Interviewer: The target is a bacterial tautomerase cis-CaaD-like domain-containing protein: MIEFLCTVQEGCIPENMREELESAIEKTSISILGSAKGPFSISWTEIPRDFGFRGGKPTTTSHVRGQIPDGCDSETRERLMKEIGARWYDITGQTEDELIVAARDEGWKGNTITSS

The starting design is a 65-residue minibinder: MTRTERLIKLADKLLEDFKEAVGDPELTIETTVFLFDVKNGKVYVNPAGEYGEKVVIIKVKENLN

Folding the sequences together gives this model.
Amino acid sequence: MIEFLCTVQEGCIPENMREELESAIEKTSISILGSAKGPFSISWTEIPRDFGFRGGKPTTTSHVRGQIPDGCDSETRERLMKEIGARWYDITGQTEDELIVAARDEGWKGNTITSS
Amino acid sequence: MTRTERLIKLADKLLEDFKEAVGDPELTIETTVFLFDVKNGKVYVNPAGEYGEKVVIIKVKENLN
């Protein structure tokens, strides 16, 4: 299973761009990981403008969080993330200061915690 | 205290949880991105690099509204 959660800030990624982004992310994922890796899904969460912080300052950063099947090697994982980043830039104009692309293993269980 | 000030102070606190979760004591506010999903009581936390594997979702006890 290949899942993506895109977290964007209000007013930064128009709805009409989101269809393009979904298509690009799915196409890239199939091209790099293969269609046999199971179902593909994307979901979106919108947070208020200025509720993102980078270096202690408000940012317009978008976050593309992927969960991919176990066993993907480092080179393939890096290629996937870079290609998604390139397509995101082509569509939105967001650069490395405004974008985070992550792809983690489906089996990794340490990525959700409760605050102390 | 304003909501923005509360979020920044919360980020300082959450940084320690994040550092422990990813095992990287060298992370700082300057090298970390926080996205506050207030409606769901979650904060998405990453190093500031464009690419990575280490994204932590922190469920928060505080009311973020």

Where do they meet?

Designer: The binder's first strand pairs with target F51, F53 and G55, and its helix covers those two phenylalanines. A binder loop runs past target E96 and V101, and the third strand pairs with the target's tail, N111 to S115. All structures, gains, losses and ties here are computed, not measured.

Interviewer: Would the binder mutant V33Q bind better or worse than this baseline?

Designer: Far worse, by prediction. Binder V33 sits in the first strand against target R54 and I100, and the mutant has no reliable placement. A longer, polar side chain probably fits poorly there.

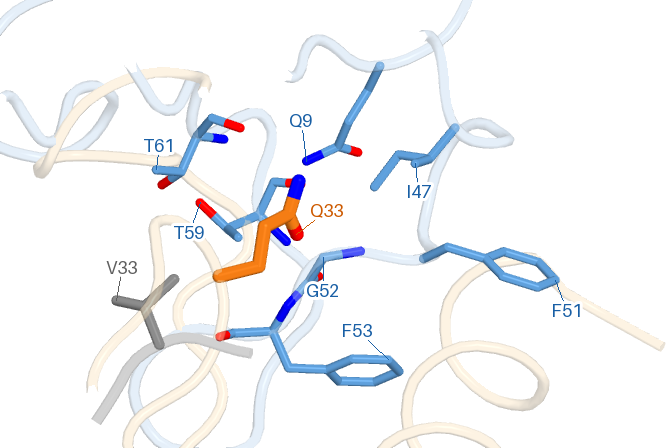
V33Q overlaid on the baseline pose near target F53, T59 and T61, with the old side chain gray, the new one orange and target residues blue. In every panel, a dashed line is a polar contact in that particular model; the discussion ignores those that don't recur across predictions.

Interviewer: Which binds more tightly, T28E or the baseline?

Designer: The baseline is predicted to. Neither residue at this binder loop position keeps a steady hold on the target, so contacts don't explain the loss.

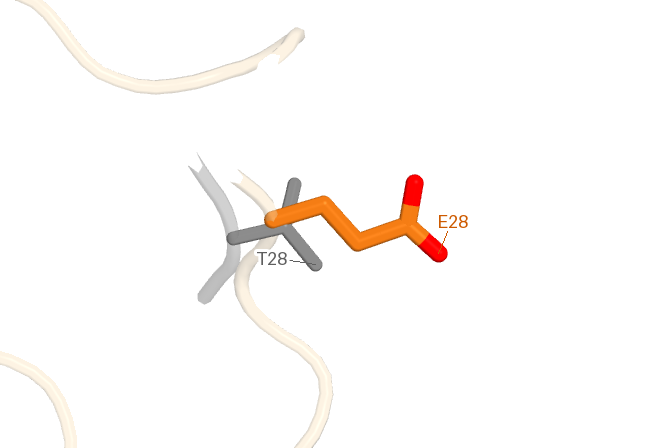
T28E, with no target residue close enough to draw.

Interviewer: What's the likely effect of F36Y+G52Q?

Designer: A large predicted loss. Binder F36 lies against target F51 and F53, while binder G52 pairs with the backbone of target V101. The mutant's pose is uncertain. Either the added hydroxyl or the loss of glycine's flexibility could be responsible.

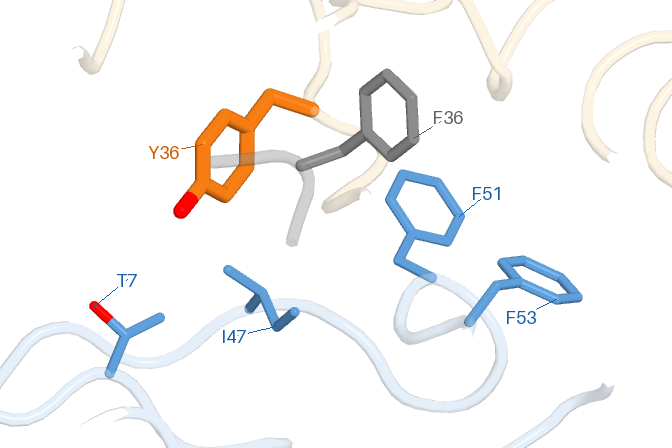
F36Y with target T7, I47, F51 and F53.

Interviewer: Does E30V+V38E make the association less stable?

Designer: Yes, much less in the prediction. Binder E30 only grazes target G55, but V38, also in a loop, rests on target P48 and F51. The mutant finds no convincing pose. I suspect the charge on that nonpolar patch, though neither mutation is isolated.

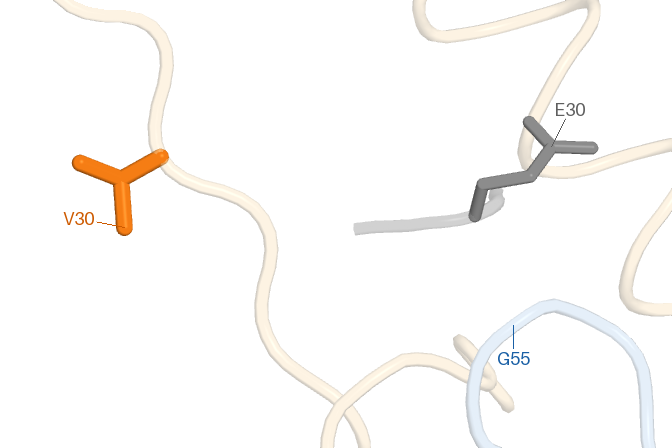
E30V overlaid on the baseline pose beside target G55.

Interviewer: Suppose I'm considering ordering I29Y+F36W. Better or worse?

Designer: Worse; predicted binding drops. Binder W36 keeps the phenylalanine's contacts, and Y29 adds hydrogen bonds to target G55 and G56. Elsewhere, binder E53 loses its salt bridge to target R77, which may contribute. New contacts need not add up to a gain.

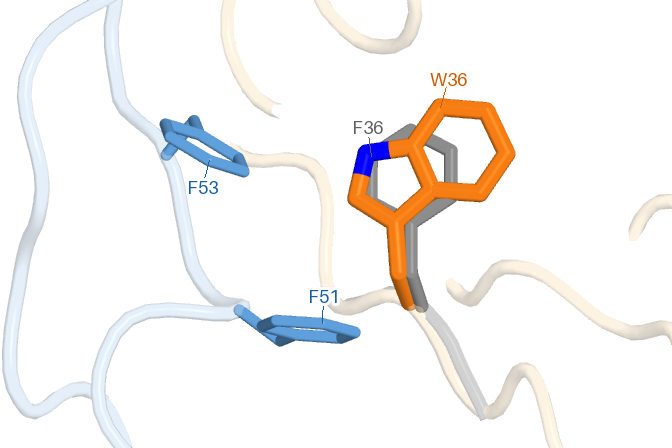
F36W with target F51 and F53.

Interviewer: Between L7Y and the baseline, which holds tighter?

Designer: Neither; they are computed as equivalent. Both side chains reach from the helix onto target F51 and F53, so the ring apparently does the leucine's job.

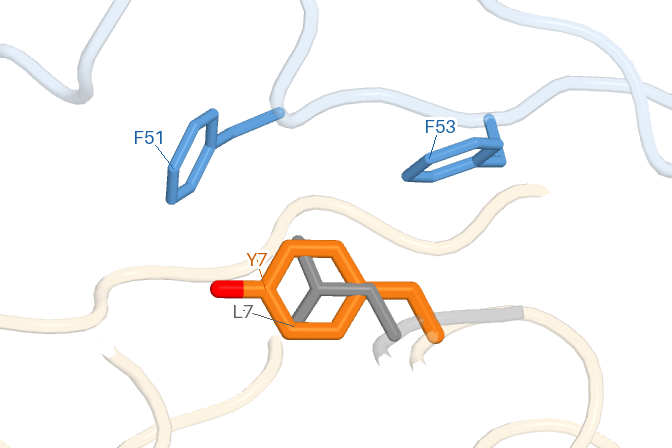
L7Y with target F51 and F53.

Interviewer: What should I expect from K61I?

Designer: No real change in predicted binding. Binder K61 only brushes target T114 and S115, and isoleucine makes no lasting contact. Some neighboring hydrogen bonds to the tail shift or disappear without evident cost.

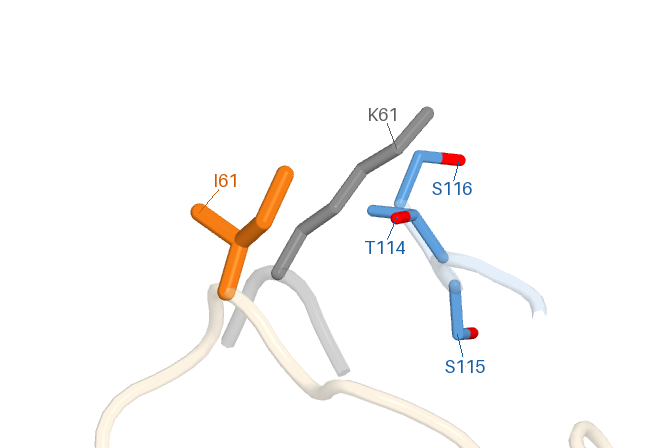
K61I with target T114, S115 and S116.

Interviewer: Does E50A destabilize the complex?

Designer: No, it is predicted to be more stable, and it becomes the baseline. Binder E50 puts a negative charge beside target E96. Alanine presumably relieves that repulsion while keeping the backbone bond to target V101. Binder Y51 also gains a hydrogen bond to target E96.

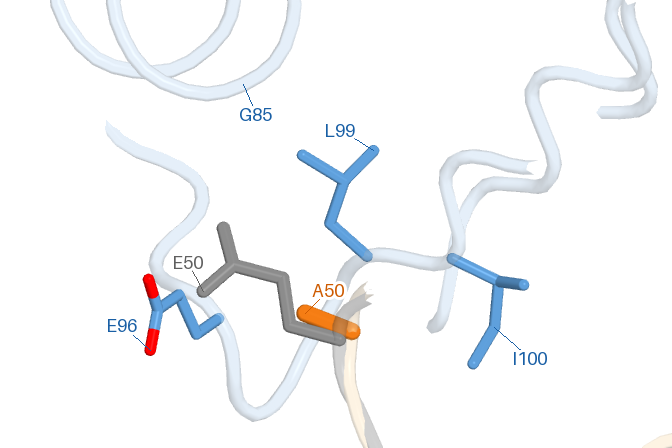
E50A with target G85, E96, L99 and I100.

Interviewer: Is N46S a better or worse binder than that?

Designer: Better in the prediction, so it carries forward. In the baseline's second strand, N46 leans on target I100. Serine instead hydrogen-bonds to target H63, and binder V55 gains a backbone bond to target R65. The shorter polar side chain may let this region settle closer.

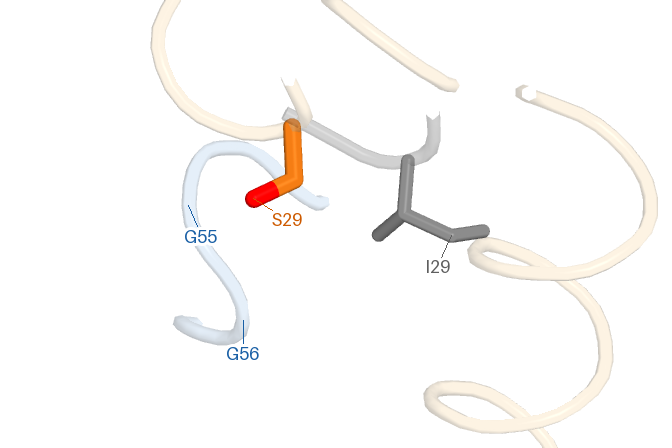
I29S, a separate mutation, with target G55 and G56.

Interviewer: Taking the baseline with only E50A, how does L14T+I29S compare?

Designer: Predicted binding is weaker. Binder L14 skims target S115, and threonine loses that touch. S29 gains a backbone bond to target G55 while binder T32 loses its own. Replacing two hydrophobic residues might also loosen the binder's fold. This pair is left behind, and the baseline is E50A+N46S.

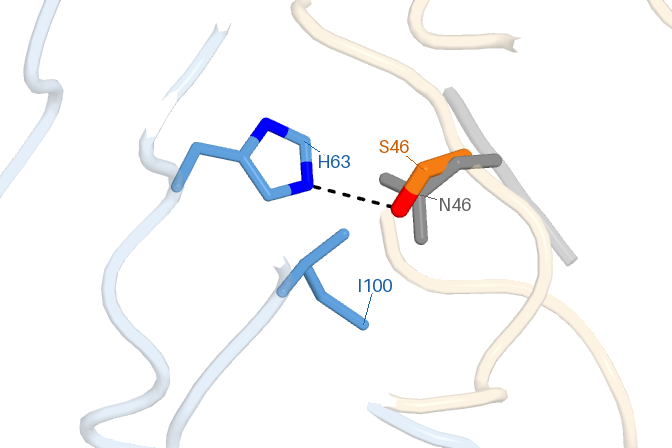
N46S with target H63 and I100.

Interviewer: What is D37M likely to do?

Designer: Cause a large loss in predicted binding. Binder D37 ends the first strand against target I47, and the mutant cannot be placed reliably. Methionine might seem suited to an isoleucine neighbor, so that contact doesn't explain the result.

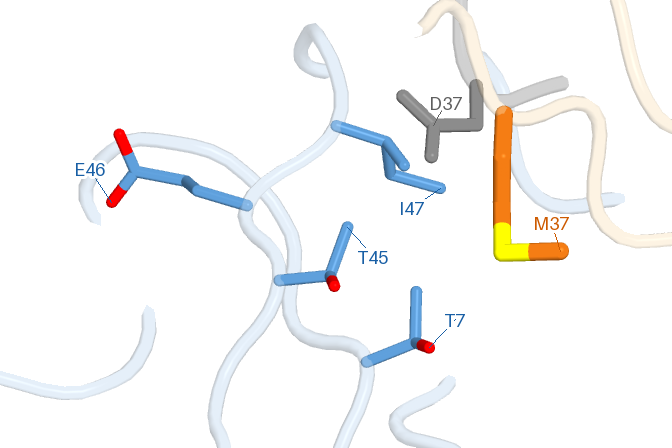
D37M with target T7, T45, E46 and I47.

Interviewer: Is the association less stable with K61M+L64V?

Designer: No, computed stability is about the same. Binder loop residues K61 and L64 hardly reach target S115 and F51, and their replacements make no steady contact. Both positions look peripheral.

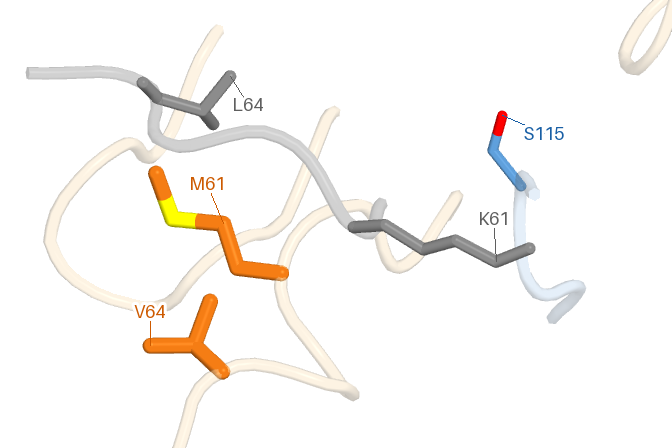
K61M+L64V with target S115.

Interviewer: Would I8V+Y51D bind better or worse?

Designer: Neither; the prediction is about level. Binder V8 mostly withdraws from target F53, and D51 gives up the tyrosine's contacts with target M81, K82, E96 and V101. The contacts don't explain why so much can go at so little cost.

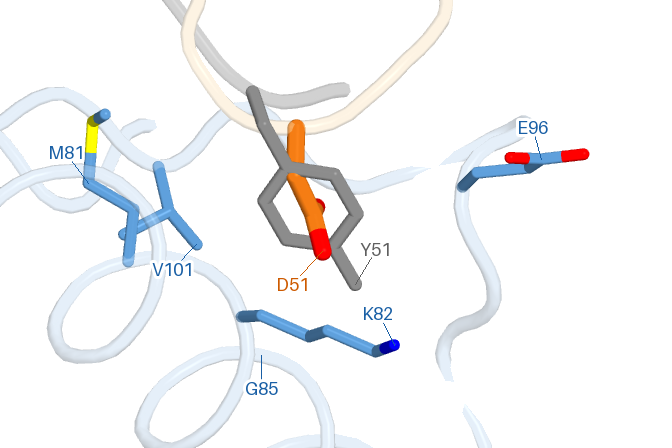
Y51D with target M81, K82, E96 and V101.

Interviewer: Compare V45H with the baseline. Which is tighter?

Designer: The baseline, as modelled. Either residue in this second-strand position only grazes target H63. The cost may lie within the binder, since valine favors strands more than histidine does.

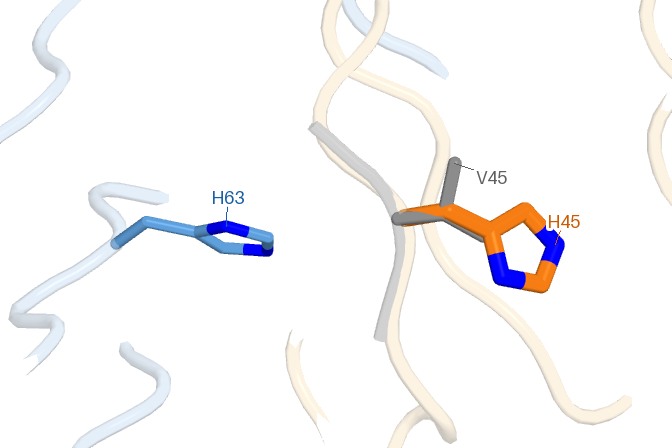
V45H with target H63.

Interviewer: What's the likely effect of I8L+A48V?

Designer: A predicted gain, and both join the baseline. On the helix, L8 keeps target F53 and also reaches target G56. In the loop, V48 rests against target R54, where alanine makes a backbone hydrogen bond. Fuller packing may help, but neither mutation can take the credit alone.

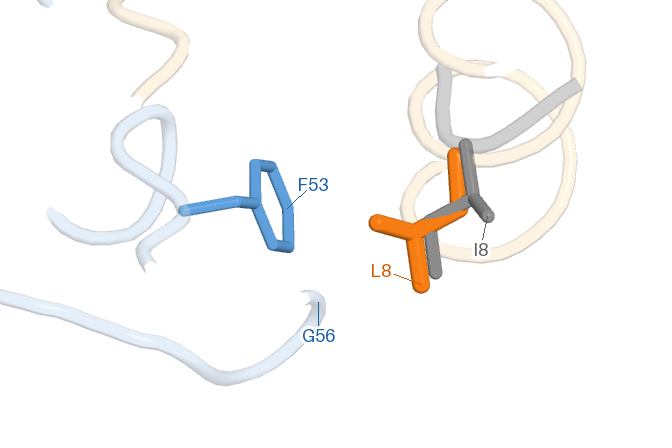
I8L with target F53 and G56.

Interviewer: Does F34H+L35V weaken the association?

Designer: Yes, greatly, by prediction. Binder F34 pairs with the backbone of target F53, and L35 nestles among target T7, I47 and H63. No dependable pose emerges for the mutant. Valine may underfill that site, or histidine may unsettle the strand.

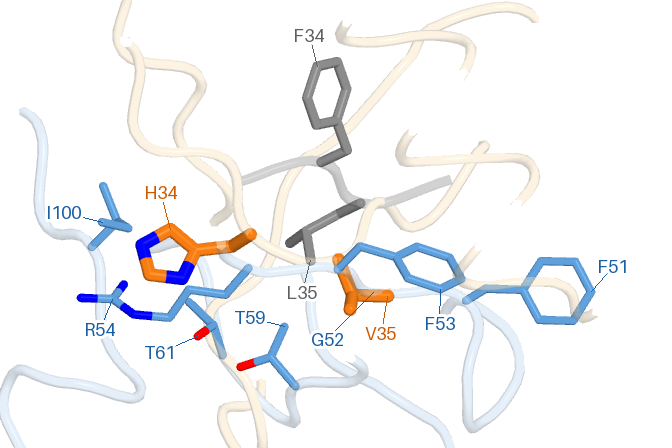
F34H+L35V overlaid on the baseline pose near target F51, F53 and R54.

Interviewer: If I order V38P+K54H, should I expect better or worse binding?

Designer: Better; predicted binding improves, and both are kept. Binder P38 preserves the nonpolar contact with target P48 and F51. Binder K54 only brushes target A102 and W108, whereas H54 lies against target W108 and R104 and hydrogen-bonds to the latter. A compact, mostly neutral ring plausibly suits that spot, though the mutations aren't separated.

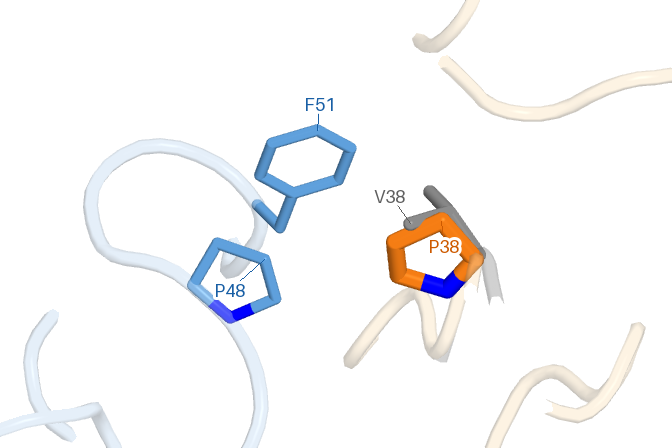
V38P with target P48 and F51.

Interviewer: Which design comes out best overall?

Designer: I8L+V38P+N46S+A48V+E50A+K54H, predicted to bind far better than the start, with a confidently modelled interface: MTRTERLLKLADKLLEDFKEAVGDPELTIETTVFLFDPKNGKVYVSPVGAYGEHVVIIKVKENLN

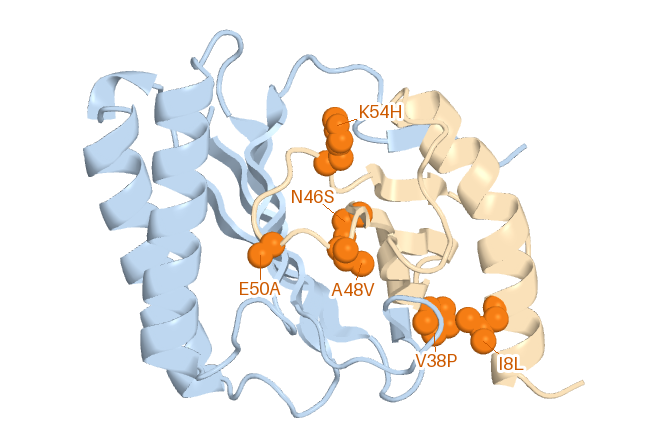
The whole final complex, with the target pale blue, the binder pale orange and side chains that differ from the start as orange spheres.

Interviewer: So what does this target want from a binder?

Designer: The predictions favor backbone pairing at two sites: binder 32, 34 and 36 along target F51 to G55, and binder 57 and 59 along the tail. They favor hydrophobic cover over target F51 and F53 from binder 7, 8, 36 and 38, with V33 and L35 packed alongside. The best design also has a small hydrogen-bonding residue at 46 for target H63, valine at 48 against target R54, a small uncharged residue at 50, and histidine at 54 by target R104 and W108.

They disfavor a negative charge at binder 50, glutamine at 33, methionine at 37, and both T28E and V45H, despite how little those two touch the target. Changes at binder 29 and 34 to 36, and a charge at 38, look risky too, though that evidence comes only from paired mutations.